The target is large ribosomal subunit protein uL14c.

Target sequence: MIQPQTHLNVADNSGARELMCIRIIGASNRRYARIGDVIVAVIKEAIPNTPLERSEVIRAVVVRTCKELKRDNGMIIRYDDNAAVIIDQEGNPKGTRIFGAIARELRQKFAKIVSLAPEVL

Starting nanobody, numbered sequentially along the chain: DVQLVESGGGLVQAGGSLRLSCAASGFTFDVDLTYWGRQAPGKGREWVSGISDDDDQIAYASSVKGRFTISRDNAKNTLYLQMNNLKPEDTALYYCARILSESSLYGYWGQGTQVTVSS

In silico complex, binder last:
Amino acid sequence: MIQPQTHLNVADNSGARELMCIRIIGASNRRYARIGDVIVAVIKEAIPNTPLERSEVIRAVVVRTCKELKRDNGMIIRYDDNAAVIIDQEGNPKGTRIFGAIARELRQKFAKIVSLAPEVL
Amino acid sequence: DVQLVESGGGLVQAGGSLRLSCAASGFTFDVDLTYWGRQAPGKGREWVSGISDDDDQIAYASSVKGRFTISRDNAKNTLYLQMNNLKPEDTALYYCARILSESSLYGYWGQGTQVTVSS
């Protein structure tokens, strides 16, 4: 379950490697973030000499989760990690590449992120 | 105009406690998150703890969880950080920041208050 204090991998080439969730956007009724939710997170690890730095606060979209996802056809899918893509305030990805598989459920709201992904499951 | 003023820092022995305050003045603002950060000499900045304005979601860095407590008094427009069981590695300049809801990079921060923990 993704909630405040949960660590996430960064699934893009923005320069950040690891995040910690500190807030789920729109969460007056939400206790956990799902695929497609936007979180506010702090960068825990970043690549040297990039624009993004450790302890910087950013927004990100959850693109993979270890929590089981039940689809309409009865299929249950679960990813190997919790991962997010860093976004600007308009929802556009900060990076130019997405690493690993991301959930197809993102297509409606985050089509640009989906277009950059090598694999959509 | 808009100011954040930290106070409550000082010199304290290891194992001791301090309570930091961050008073906001000169504004009413939309914020997504209010937080404490710290910077030790020769080290990068470290995010310490944050509290959201609209639903009181609270998070702590692992290095301080269980020892520090963040809180907010909206009537006084003041953020607090209660620091217990202080360690020499907690020595740093502590600052508060507030982030506007439209951008995680927009915000206001103060000049900070020095905390020094002696062994």

All structures and binding effects here are computed rather than measured, so they may be mistaken.

## Mutant 1: D32→V + Q57→M

The nanobody's D32 (CDR1) and Q57 (CDR2) both turn hydrophobic. Neither has assignable contacts, because the starting sequence, our initial working design, has no reliable docking position. The computed result is weaker binding. The mutant cannot be placed reliably either, so contacts offer no explanation.

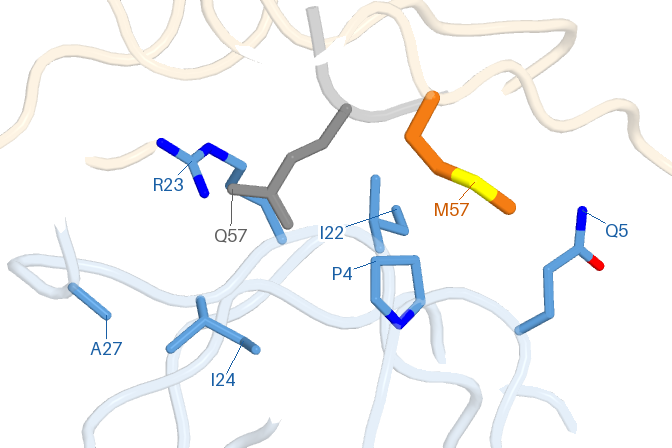
Q57→M near target P4, R23 and I24, with the old side chain gray, the new one orange and target residues blue. Here and below, any dashes link polar atoms that lie close in one sampled model; a bond that most other predictions lack is treated as absent in the text.

## Mutant 2: S101→D

This puts a negative charge in CDR3, replacing a serine with no known partner. Grafting it onto the working design loosens the predicted grip. The binding mode stays unresolved, and S101 is kept.

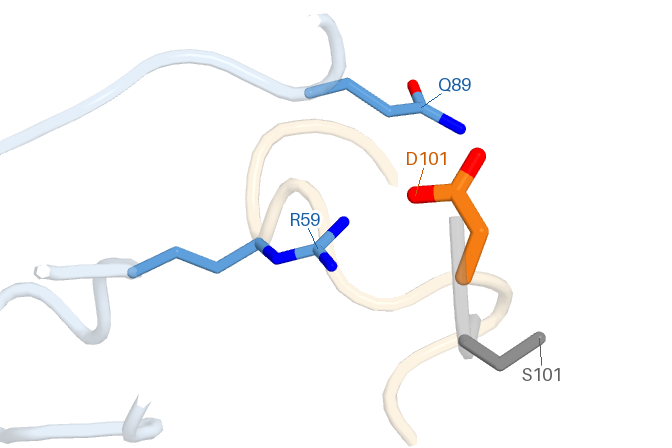
S101→D with target R59 and Q89.

## Mutant 3: I58→F

In CDR2, the branched I58, whose contacts are unknown, becomes a larger aromatic residue. The verdict is a predicted loss. Without a trustworthy complex, there is no telling whether the ring troubles the interface or the nanobody itself.

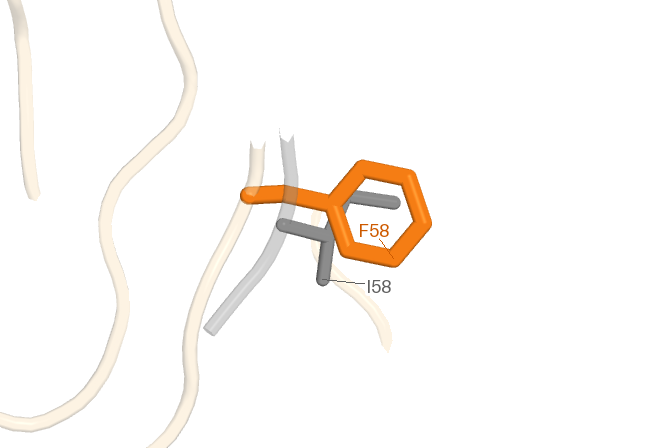
I58→F, with no target residue close enough to draw.

## Mutant 4: T34→M

T34 in CDR1, also without an established partner, gives way to a longer, less polar side chain. Binding is computed to be weaker. Extra bulk may be unwelcome here, though the docking is too uncertain to show it.

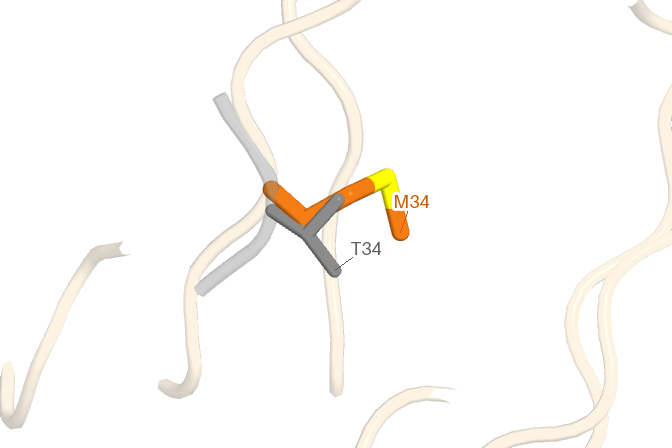
T34→M, with no target residue in drawing range.

## Mutant 5: Y35→R + I99→V

Y35 in CDR1 trades its ring for a positive charge, and I99 in CDR3 shortens by one carbon. Neither has defined contacts. Adding the pair to the working design loosens its modelled grip. No dependable pose emerges, and the two effects cannot be separated here.

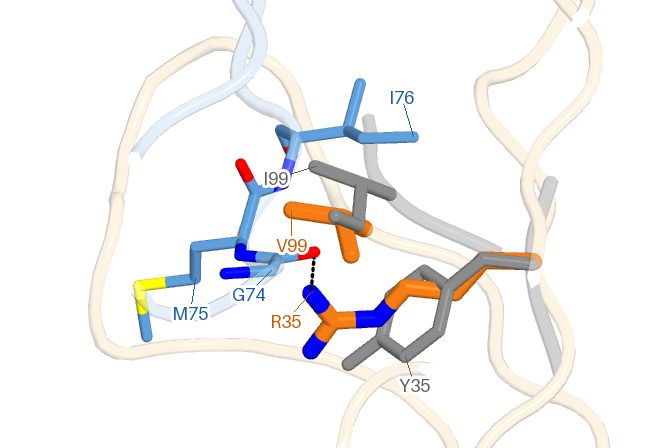
Y35→R + I99→V near target G74, M75 and I76, with the old binder overlaid on the new pose.

## Mutant 6: S104→D

Another CDR3 serine with no assignable contacts becomes an aspartate. The prediction comes back as a loss. The nanobody's position remains uncertain, so the loss cannot be traced to any particular charge repulsion.

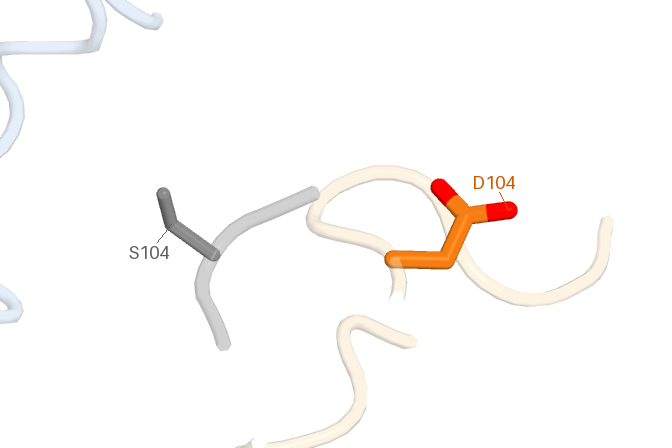
S104→D, with the old binder overlaid on the new pose and no target residue near enough to draw.

## Mutant 7: Y35→R

The arginine now comes alone, replacing the CDR1 tyrosine whose partners are still undefined. The calculation gives weaker binding. Y35→R is therefore unfavorable even without I99→V, perhaps because the aromatic surface is useful, although there is no settled complex to confirm that.

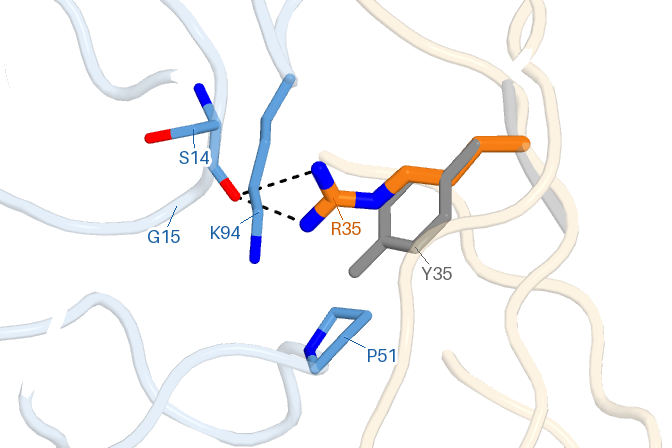
Y35→R near target S14, G15, P51 and K94, with the old binder overlaid on the new pose.

## Mutant 8: Q57→D

Q57 in CDR2, with no contacts established, becomes shorter and acidic. Putting this into the working design loosens its expected hold. The docking again gives no explanation, and the starting sequence carries on.

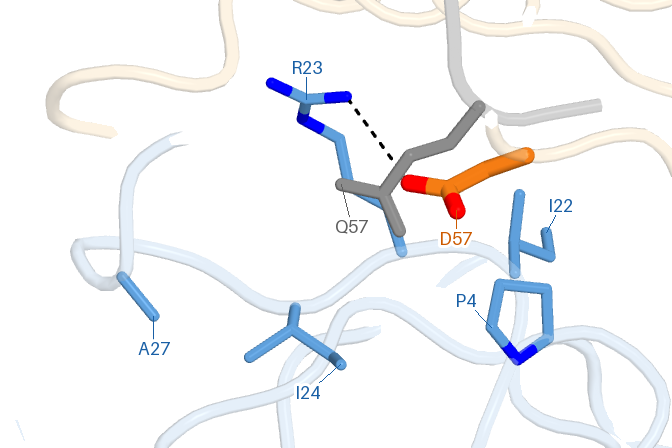
Q57→D with target P4, I22, R23 and I24.

## Mutant 9: E102→L + S103→V

Two adjacent polar CDR3 residues, neither with a defined partner, become aliphatic. The verdict is a large predicted gain, and this mutant becomes the working design.

There is now a credible pose. The nanobody's L102 rests against target R23, I25 and V40 and makes a backbone hydrogen bond to target R59, while its V103 leans on target Q89. Leucine plausibly suits a patch formed by two hydrophobic residues and an arginine's aliphatic stem, where burying glutamate would be costly. The mutations arrive together, however, so neither gets sole credit.

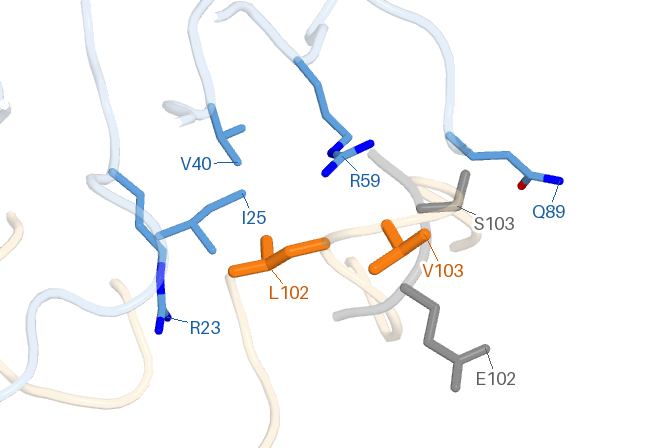
E102→L + S103→V among target R23, I25, V40, R59 and Q89, with the old binder overlaid on the new pose.

## Mutant 10: L102→K + V103→A

Lysine replaces the leucine lying on target R23, I25 and V40, and alanine trims the valine touching target Q89. Computed binding is far weaker, and the defined pose disappears. A positive charge probably fits poorly on a hydrophobic patch flanked by target R23 and R59, though the smaller alanine may contribute too.

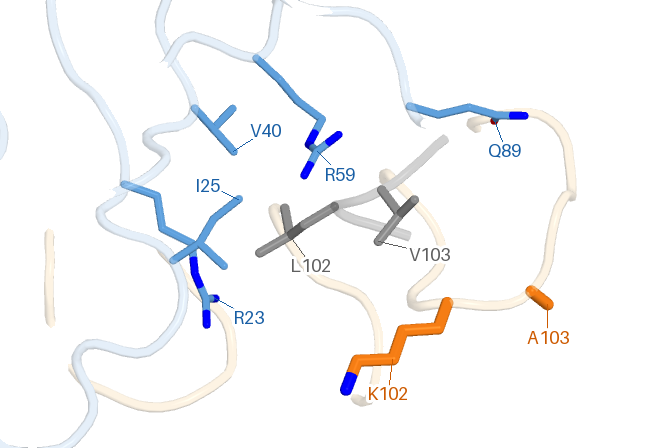
L102→K + V103→A overlaid on the earlier design's pose, with target R23, I25, V40, R59 and Q89.

## Mutant 11: Q57→R + I58→Y

In the working design, Q57 fits against target P4, R23 and I24 and hydrogen-bonds to the I24 backbone. Its CDR2 neighbor I58 only grazes target P4 and Q5. Grafting in arginine and tyrosine greatly loosens the predicted grip, leaving no reliable pose. Arginine may disrupt the hydrogen bond and repel target R23, but the tyrosine is also suspect, since I58→F was unfavorable in the starting sequence.

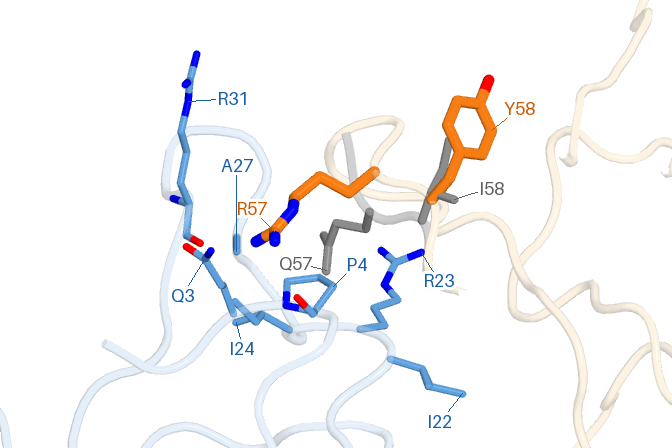
Q57→R + I58→Y overlaid on the earlier design's pose, with target residues including P4, R23, I24 and R31.

## Mutant 12: D54→E + V103→G

D54 in CDR2, which has no persistent target contact, lengthens by one carbon, while V103 loses the side chain that meets target Q89. The prediction is a heavy loss, and the nanobody no longer docks convincingly. Glycine might make CDR3 too flexible to present L102, although an effect of D54→E cannot be excluded.

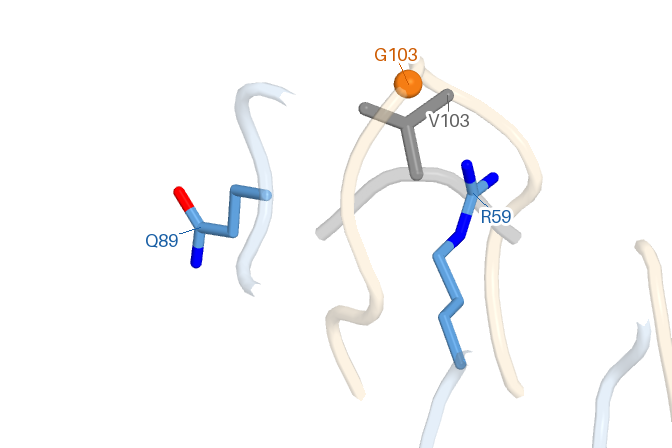
V103→G with target R59 and Q89.

## Mutant 13: V103→N

Here the only change is a polar amide replacing the valine against target Q89. Computed binding is essentially unaltered, and the working design keeps valine.

The nanobody's N103 makes a backbone hydrogen bond to target R59, and its L105 picks up contact with target V40. Hydrophobic packing at 103 thus looks dispensable, which indirectly suggests that L102 matters more in mutant 9.

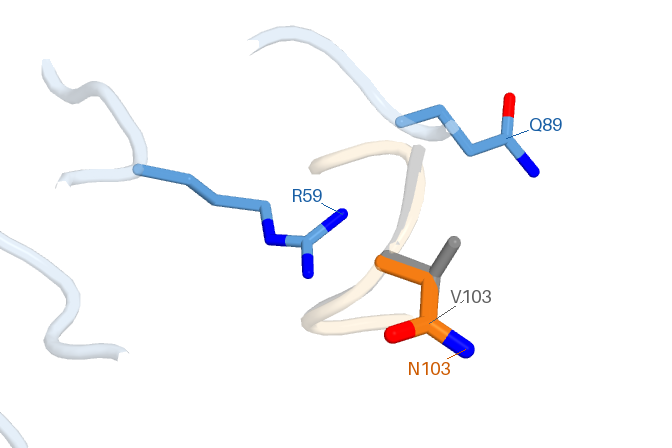
V103→N with target R59 and Q89.

## Mutant 14: Q57→W

A bulky indole replaces the glutamine that sits against target P4, R23 and I24 and bonds to the I24 backbone. This change sharply loosens the working design's modelled grip, and no clear pose survives.

Aspartate alone was also unfavorable here in the starting sequence. The likely reading is that the site needs glutamine's reach and neutral amide, for which hydrophobic surface is no substitute.

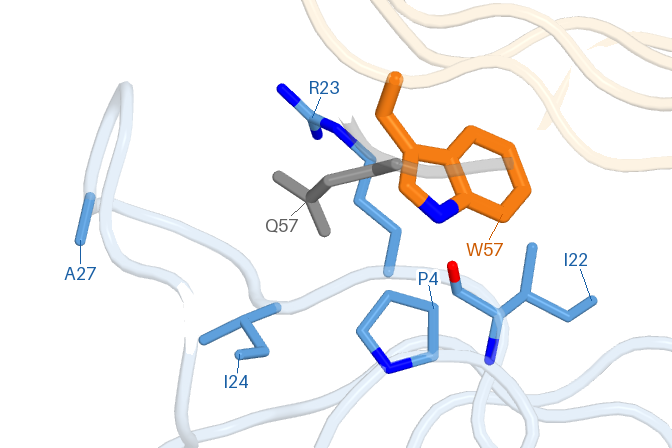
Q57→W with target P4, I22, R23 and I24.

## Mutant 15: T34→S

This removes a methyl group from T34, a CDR1 residue with no lasting target contact. The verdict is a predicted gain, and S34 joins the working design.

Serine makes no steady contact either, but the nanobody's framework W47 gains a backbone hydrogen bond to target S55. Direct contacts at 34 do not explain the result. A smaller residue may let the nanobody settle differently, which would also fit the earlier loss with methionine.

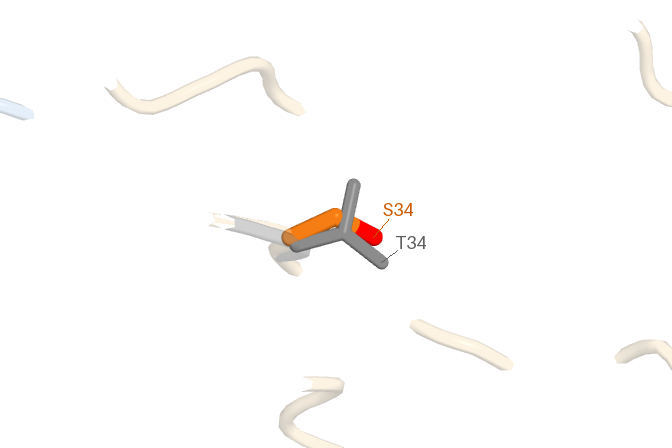
T34→S, with no target residue close enough to draw.

## Mutant 16: L105→W

L105 in CDR3 nestles against target V40, V57, I58 and R59, and tryptophan considerably enlarges it. The computed outcome is much weaker binding.

W105 still touches target V40, V57 and R59, but gives up target I58 and reaches Q89. Elsewhere, the nanobody's L33 loses target I22 and its V103 loses target Q89. The ring seems too large to fit without displacing other parts of the interface.

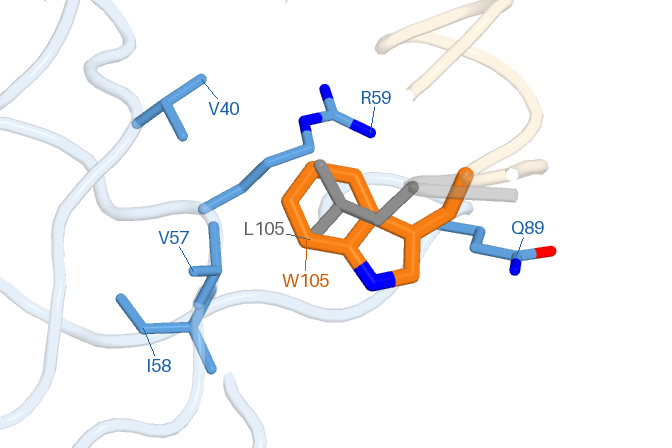
L105→W with target V40, V57, I58, R59 and Q89.

## Mutant 17: Q57→M + A59→Y

In CDR2, methionine removes the amide that bonds to the target's I24 backbone, and tyrosine replaces the small alanine resting on target I22. Together they greatly loosen the working design's predicted hold, and its placement becomes uncertain. A lost hydrogen bond, crowding at target I22, or both could be responsible. As in mutant 1, methionine is not tested alone.

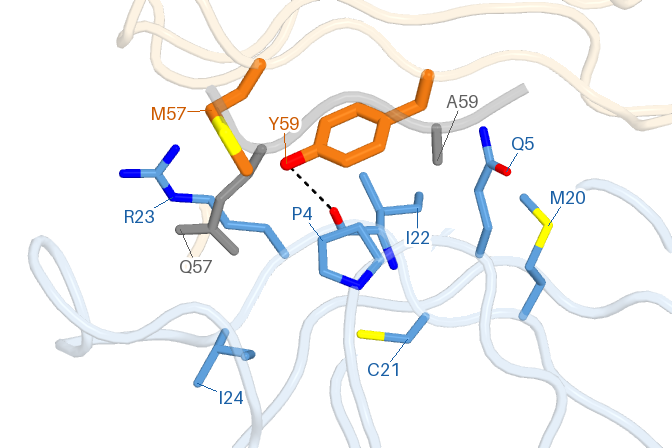
Q57→M + A59→Y with target residues including P4, Q5, I22, R23 and I24.

## Mutant 18: D53→G + L102→F

D53 in CDR2 forms a salt bridge with target R23, while L102 covers target R23, I25 and V40. Changing them to glycine and phenylalanine gives a large predicted loss.

F102 retains leucine's contacts, including the backbone bond to target R59, but G53 has no stable partner. The nanobody also loses the backbone bonds from D32 to target R23 and from R45 to target S55, along with K65's contact with target Q5. The missing salt bridge is the likelier cause, though the larger ring could also shift the binder.

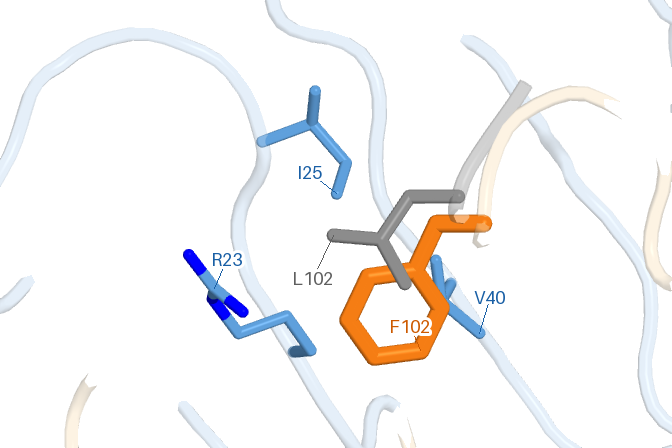
L102→F with target R23, I25 and V40.

## The resulting design

The best design overall is mutant 15, carrying E102→L + S103→V + T34→S. It has a confidently modelled interface and is predicted to bind far better than the start.

Final sequence: DVQLVESGGGLVQAGGSLRLSCAASGFTFDVDLSYWGRQAPGKGREWVSGISDDDDQIAYASSVKGRFTISRDNAKNTLYLQMNNLKPEDTALYYCARILSLVSLYGYWGQGTQVTVSS

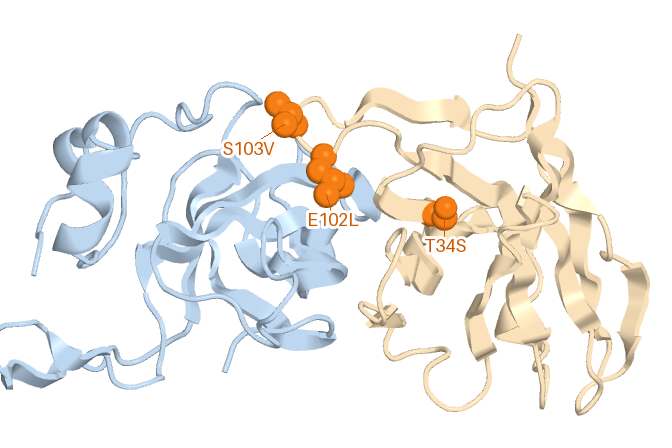
The whole final complex, with the target pale blue, the binder pale orange and side chains that differ from the start as orange spheres.

## What this target wants

The predictions favor medium-sized aliphatic side chains in CDR3 against the target's strands: L102 on target R23, I25 and V40, and L105 on target V40 and V57 through R59. Binder position 103 accepts valine or asparagine, and either can make a backbone hydrogen bond to target R59.

In CDR2, they favor keeping specific polar partners, with D53 pairing with target R23 and Q57 bonding to the target's I24 backbone. Binder position 34 does best with a small serine, apparently through an indirect effect.

The rest of the modelled interface is worth preserving, though most of it is not tested individually. The binder's L33 and A59 meet target I22, and its Y35 meets target V57. From the framework, W47 covers target M20, I22, V42 and S55, while R45 forms a salt bridge with target E53.

The predictions argue against tryptophan at binder positions 57 or 105, and no tested replacement for Q57 helps. More tentatively, since the evidence comes from paired mutations, they also discourage a charge at 102, glycine at 53 or 103, and a large ring at 59.